Client: The target is a thioesterase from Cellvibrionales, possibly a single domain of it: MSRNAVTTEATVAGFNELLGIQLCGYKNGVYRLELAVGPQHLHRAGSVHGGVFLALLDTVMSRSVQSDSPGVSPAPTMQLSGNFFRPLAKGRIYAEGRVINRSRKTAVAEGKLFDAQHRLLAQGGAVFLVTERKPLA

The starting design is a 70-residue minibinder: SDEFTIPSAERWIRNFRKEIEKLKAEIARKKNASGRKTAAERAELREDKQSLRDVRRFRAQLQDELAELQ

Co-folded model of the target and the binder:
Amino acid sequence: MSRNAVTTEATVAGFNELLGIQLCGYKNGVYRLELAVGPQHLHRAGSVHGGVFLALLDTVMSRSVQSDSPGVSPAPTMQLSGNFFRPLAKGRIYAEGRVINRSRKTAVAEGKLFDAQHRLLAQGGAVFLVTERKPLA
Amino acid sequence: SDEFTIPSAERWIRNFRKEIEKLKAEIARKKNASGRKTAAERAELREDKQSLRDVRRFRAQLQDELAELQ
Repeated sequence: MSRNAVTTEATVAGFNELLGIQLCGYKNGVYRLELAVGPQHLHRAGSVHGGVFLALLDTVMSRSVQSDSPGVSPAPTMQLSGNFFRPLAKGRIYAEGRVINRSRKTAVAEGKLFDAQHRLLAQGGAVFLVTERKPLA
Repeated sequence: SDEFTIPSAERWIRNFRKEIEKLKAEIARKKNASGRKTAAERAELREDKQSLRDVRRFRAQLQDELAELQ
């Protein structure tokens, strides 16, 4: 069924695609994404692995930085931290990220993960190195 | 170009509307259950009511954002 060669030599399935992260976009200072929890996300005790929460936090915060400053190159994460408040074994995770501080070379973002009832699952902060995107010409 | 899209907003609103109805039904069920509630059951009911308020507020925010996109 890989008939369409969607993971051909032109593209390689990335980490977001591997996890099943669905990017939803940016509006009013907030980037949003979601993830449908599947068996591949669970640790042996049956809840979503903390590493998955961190991946979601990193992704949503990084995307918020990119969206907040469209002329800025996607920047590597310099520091990432997370606090985990509530486990989840099934359903969907809804993520929001926003830039909370910006300097010339760095951006600080905050991310939050919610369950389907808008209960807080996790919260994190990250620092990103930002540089202005060079014009092509 | 990576803007929060109308289909995404509509999907989130639809999903949270379904969850609101589930939560309302669960709250009603717990309120109408016969017998005295334990402390744990009362705490659970309070938490469900708080979740209902939070989800309703978030859905209203999403509806406002959808209106701005249209």

Consultant: Every structure and outcome here comes from a computer prediction, and none is measured in an experiment.

Client: What does Phe4Trp do? In the binder's opening loop, Phe4 lies against target residues Cys24 through Lys27, plus Arg32.

Consultant: It ranks higher and becomes the baseline. Trp4 keeps the backbone hydrogen bond to target Tyr26 and gains no new partners, so the contacts leave the improvement unexplained.

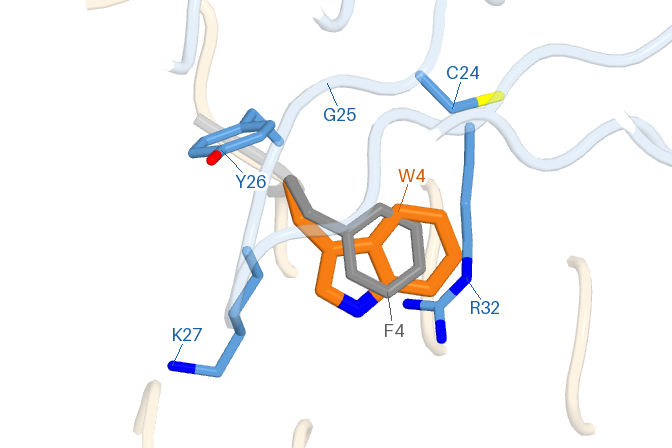
Phe4Trp beside target Cys24, Tyr26, Lys27 and Arg32, with the old side chain gray, the new one orange and the target's residues blue. The close-ups each come from a single predicted structure, whose polar contacts are dashed; the discussion ignores those that don't recur across predictions.

Client: What about Phe16Leu with Leu23His, in the binder's first helix? Phe16 rests on target Tyr94 and Ala116, and Leu23 on Gln117.

Consultant: The pair scores far below the baseline, with no reliable binding pose predicted. Losing an aromatic ring or making position 23 more polar could each be responsible.

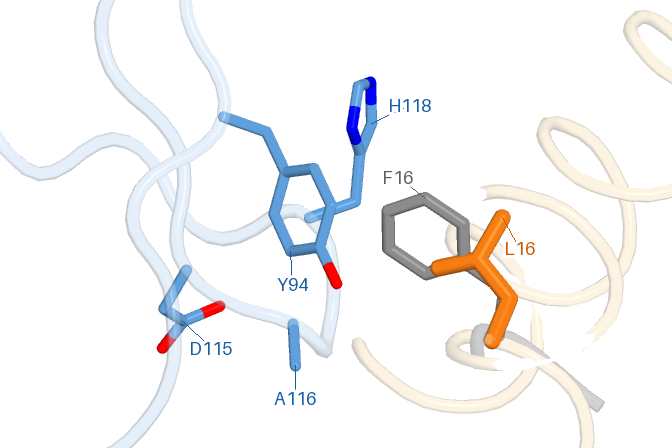
Phe16Leu with target Tyr94, Asp115, Ala116 and His118.

Client: And Phe16Val alone, at that same contact with Tyr94 and Ala116?

Consultant: It ranks far lower. Val16 makes no stable contact with the target, and binder Phe58 loses target Glu96. Valine is probably too short to span the gap that the ring fills.

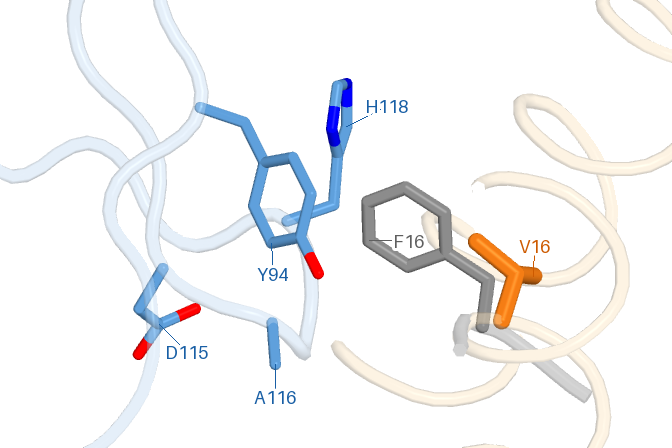
Phe16Val with target Tyr94, Asp115, Ala116 and His118.

Client: In the binder's second helix, Leu62 only grazes target Arg32. How does Leu62Phe fare?

Consultant: Far below the baseline, and the model cannot place the binder with confidence. So slight a contact explains little, though the larger ring may crowd its neighbors.

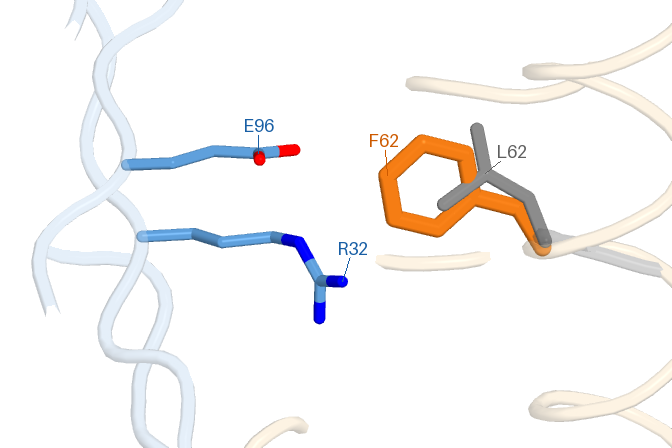
Leu62Phe near target Arg32 and Glu96.

Client: What happens with Trp12Gln? In the first helix, Trp12 covers target Cys24, Arg32, Glu34 and Tyr94, and hydrogen-bonds to Glu34.

Consultant: The design ranks much lower and has no dependable pose. Glutamine can donate a hydrogen bond, but likely cannot replace the broad ring lying across the target's strands.

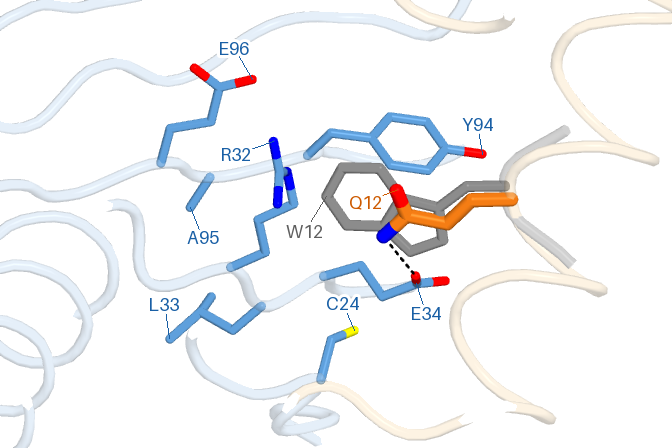
Trp12Gln with target Cys24, Arg32, Glu34 and Tyr94.

Client: Phe58, in the second helix, sits against target Glu96 and His118. What comes of Phe58Tyr?

Consultant: This trial scores above the baseline and replaces it, joining Tyr58 to Trp4. The ring keeps both contacts, while the new hydroxyl hydrogen-bonds to target Arg32 and Glu96. Binder Trp12 also reaches target Leu33. A polar tip probably suits this spot because it has charged groups to pair with.

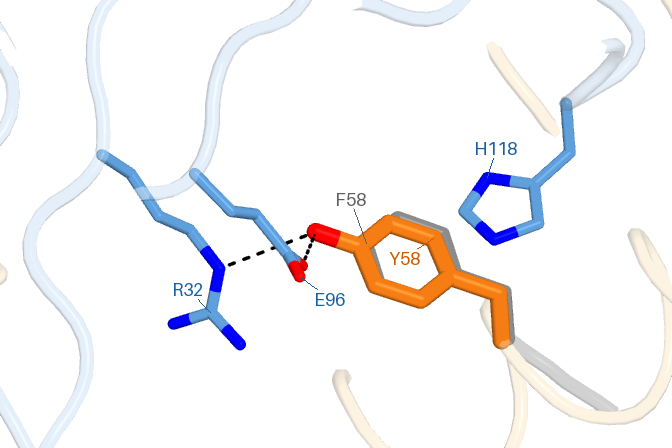
Phe58Tyr with target Arg32, Glu96 and His118.

Client: How about Asp2Asn with Trp12Met? Asp2, in the opening loop, hydrogen-bonds to target Tyr26 and Tyr31 and forms a salt bridge with Arg63. Trp12 holds its patch around Glu34.

Consultant: Together they rank far lower. Asn2 keeps the backbone bond to Tyr26 and finds target Ser67, but loses the Tyr31 hydrogen bond and, being neutral, the salt bridge. Met12 still touches Cys24, Arg32 and Tyr94, but not Leu33 or Glu34. Either set of losses could matter.

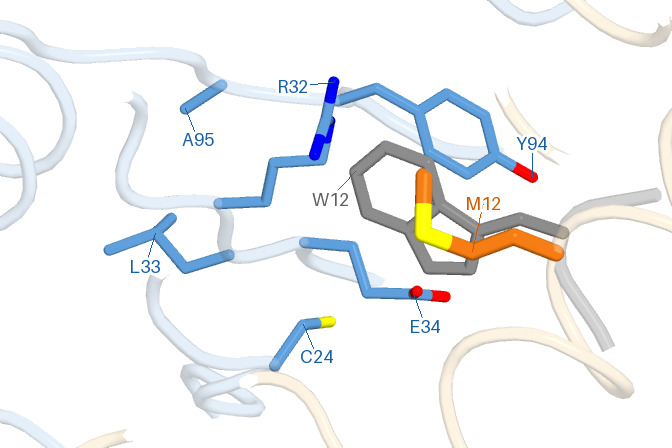
Trp12Met with target Cys24, Arg32, Leu33, Glu34 and Tyr94.

Client: What of Gln61Thr, where the second helix just brushes target Arg32?

Consultant: It scores level with the baseline and is not kept. Thr61 is equally marginal, which suggests this side chain contributes little.

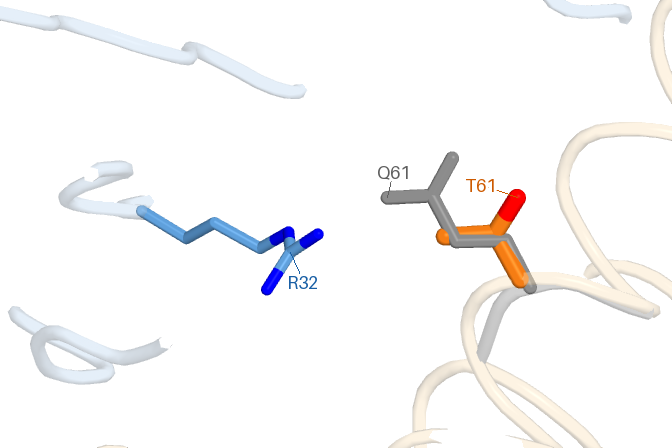
Gln61Thr near target Arg32.

Client: Further along that helix, Glu65 leans on target Lys27 and forms a salt bridge with Arg32. What does Glu65Tyr do?

Consultant: The score falls far below the baseline, and no trustworthy pose emerges. Two positive target residues probably favor an acid here, and tyrosine is neutral as well as bulkier.

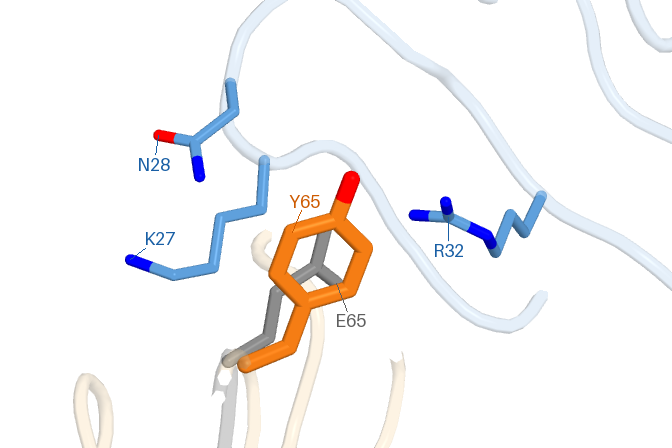
Glu65Tyr with target Lys27, Asn28 and Arg32.

Client: And Trp12Phe with Tyr58Arg? Trp12 hydrogen-bonds to target Glu34, and Tyr58 to Arg32 and Glu96.

Consultant: That combination ranks much lower, leaving the binder's placement uncertain. Phenylalanine lacks tryptophan's hydrogen-bond donor, and arginine could repel Arg32, but the trial cannot separate the two.

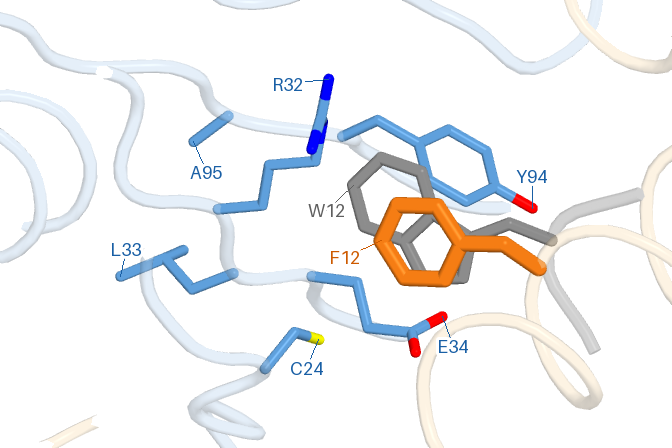
Trp12Phe with target Cys24, Arg32, Glu34 and Tyr94.

Client: What if Trp12Val alone replaces the ring spanning target Cys24 to Tyr94?

Consultant: It scores far below the baseline, without a convincing pose. Every replacement for Trp12 so far, alone or paired, fares badly, which suggests the site wants both a large flat surface and a donor for Glu34.

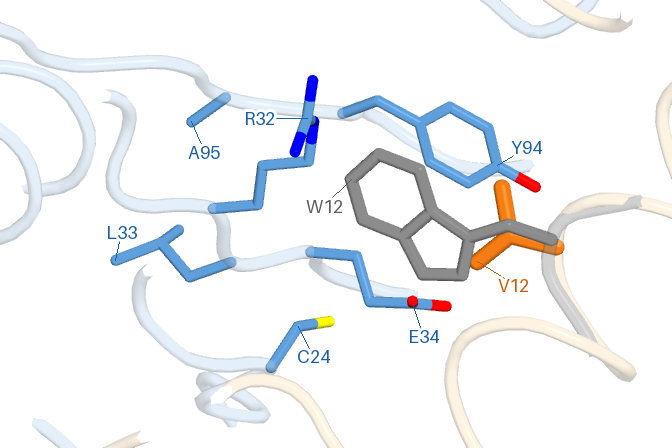
Trp12Val with target Cys24, Arg32, Glu34 and Tyr94.

Client: Back in the loop, Trp4 touches target Cys24, Tyr26, Lys27 and Arg32. How does Trp4Met compare?

Consultant: The two rank about equally, so Trp4 stays. Met4 touches Gly25 and Lys27 and keeps the backbone bond to Tyr26. Binder Thr5 gains a backbone bond to target Cys24, while Asp2 loses Tyr31 and Arg63. The loop seems to trade one set of contacts for another, so a ring may not be essential.

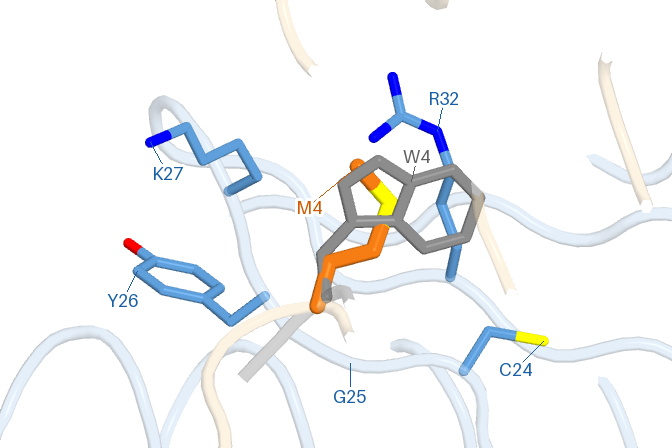
Trp4Met with target Cys24 through Lys27 and Arg32.

Client: What about Ser8Ala with Glu19Gly, both in the first helix? Ser8 hardly meets target Cys24, and Glu19 rests on Ala116.

Consultant: The pair ranks higher, and both mutations enter the baseline. Neither new residue makes much contact, but binder Phe16 now reaches target His118, while Ser51 loses Arg119. Removing the glutamate may let Phe16 settle closer, or alanine may steady the helix; neither mutation can be credited alone.

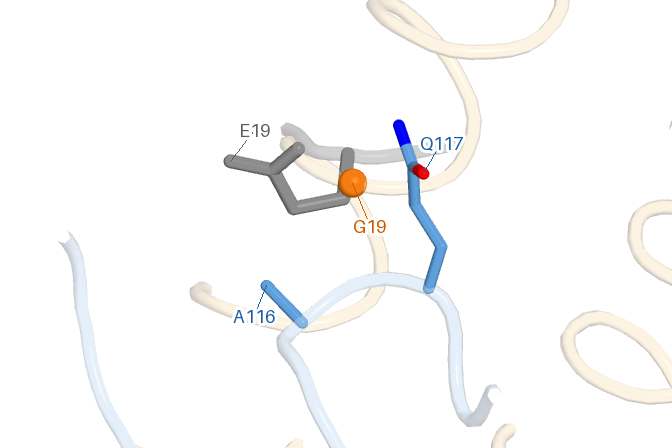
Glu19Gly near target Ala116 and Gln117.

Client: Suppose Gly19Glu comes with Tyr58Arg. Gly19 skims target Ala116 and Gln117, and Tyr58 bonds to Arg32 and Glu96.

Consultant: The result scores far below the baseline. Glu19 touches Ala116 and hydrogen-bonds to Gln117, but binder Phe16 loses Ala116 and His118. Arg58 forms a salt bridge with Glu96, yet sits close to the positive Arg32. Repulsion and lost packing may outweigh the new bonds, though each mutation's share is unclear.

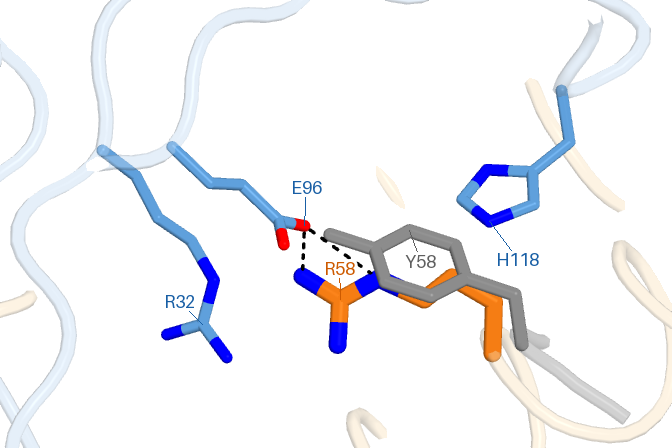
Tyr58Arg with target Arg32, Glu96 and His118.

Client: Asp54, in the second helix, scarcely touches target His118. What does Asp54Ser do?

Consultant: The ranking is essentially unchanged, and Asp54 stays. Ser54 does hydrogen-bond to His118, but a bond at the margin may be worth little more than one to water.

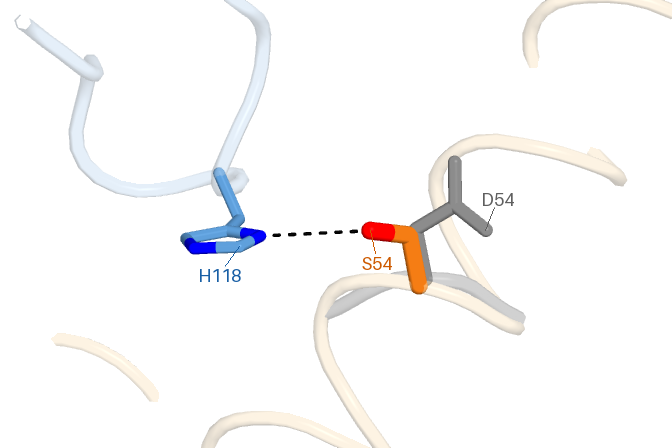
Asp54Ser beside target His118.

Client: And Leu23Tyr, where the first helix rests on target Gln117?

Consultant: It ranks lower than the baseline. Tyr23 touches both Gln117 and Arg119, but binder Asp48 loses its salt bridge to Arg119, and binder Lys22 ends up near that positive charge. The extra bulk seems to disturb a favorable charge arrangement.

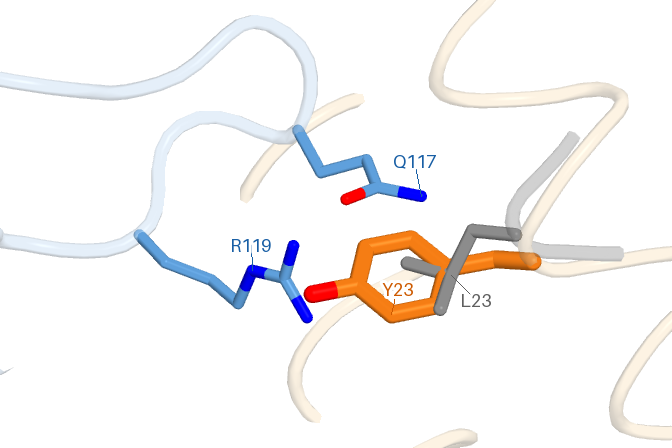
Leu23Tyr with target Gln117 and Arg119.

Client: What does Glu65Arg do to the acid facing target Lys27 and Arg32?

Consultant: The design scores far below the baseline. Arg65 makes only glancing contact with Lys27 and Asn28, the salt bridge to Arg32 is gone, and binder Glu68 loses its own to Lys27. As with tyrosine, losing the negative charge is the likely cause, here compounded by repulsion.

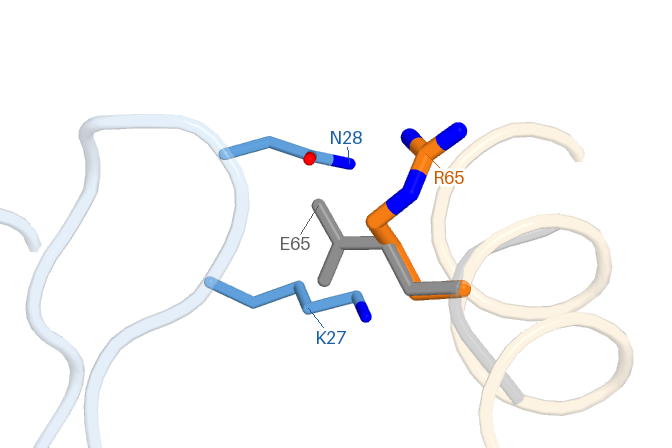
Glu65Arg near target Lys27 and Asn28, with the old binder laid onto the new pose.

Client: Which design is best overall?

Consultant: The one carrying Phe4Trp, Ser8Ala, Glu19Gly and Phe58Tyr. It ranks far higher than the start, and its interface is predicted with confidence.

Its sequence is: SDEWTIPAAERWIRNFRKGIEKLKAEIARKKNASGRKTAAERAELREDKQSLRDVRRYRAQLQDELAELQ

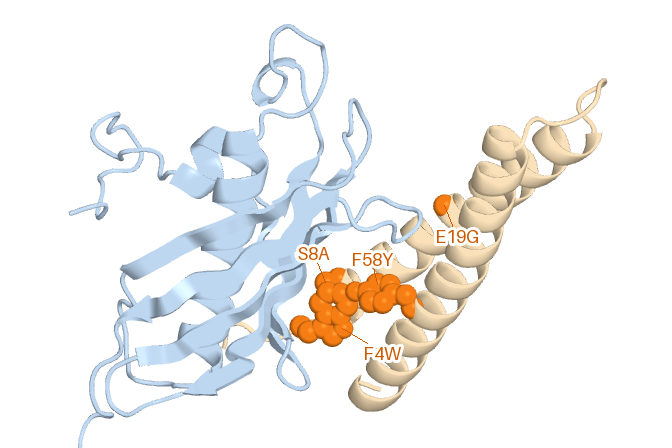
The final complex, with the target pale blue, the binder pale orange and the side chains that differ from the start as orange spheres.

Client: So what does this target want from a binder?

Consultant: The predictions favor an aromatic center: binder Trp12 across the target's strands and bonded to Glu34, Phe16 against Tyr94 and the loop around Ala116, and Tyr58 offering its hydroxyl to Arg32 and Glu96. The opening loop pairs its backbone with target Tyr26, and tryptophan or methionine serves at position 4.

Around that center, they favor acids facing the target's positive residues. The evidence is clearest for Glu65 at Arg32, while Glu68 at Lys27, Asp48 at Arg119 and Asp2 at Arg63 follow the same pattern. Alanine at 8 and glycine at 19 help as a pair, and positions 54 and 61 tolerate the small polar residues tried.

They disfavor shrinking Trp12 or Phe16, placing positive charge near target Arg32, and swapping Leu23 or Leu62 for a bulky ring. An added contact is no guarantee of better predicted binding, especially when it comes at the cost of an existing one.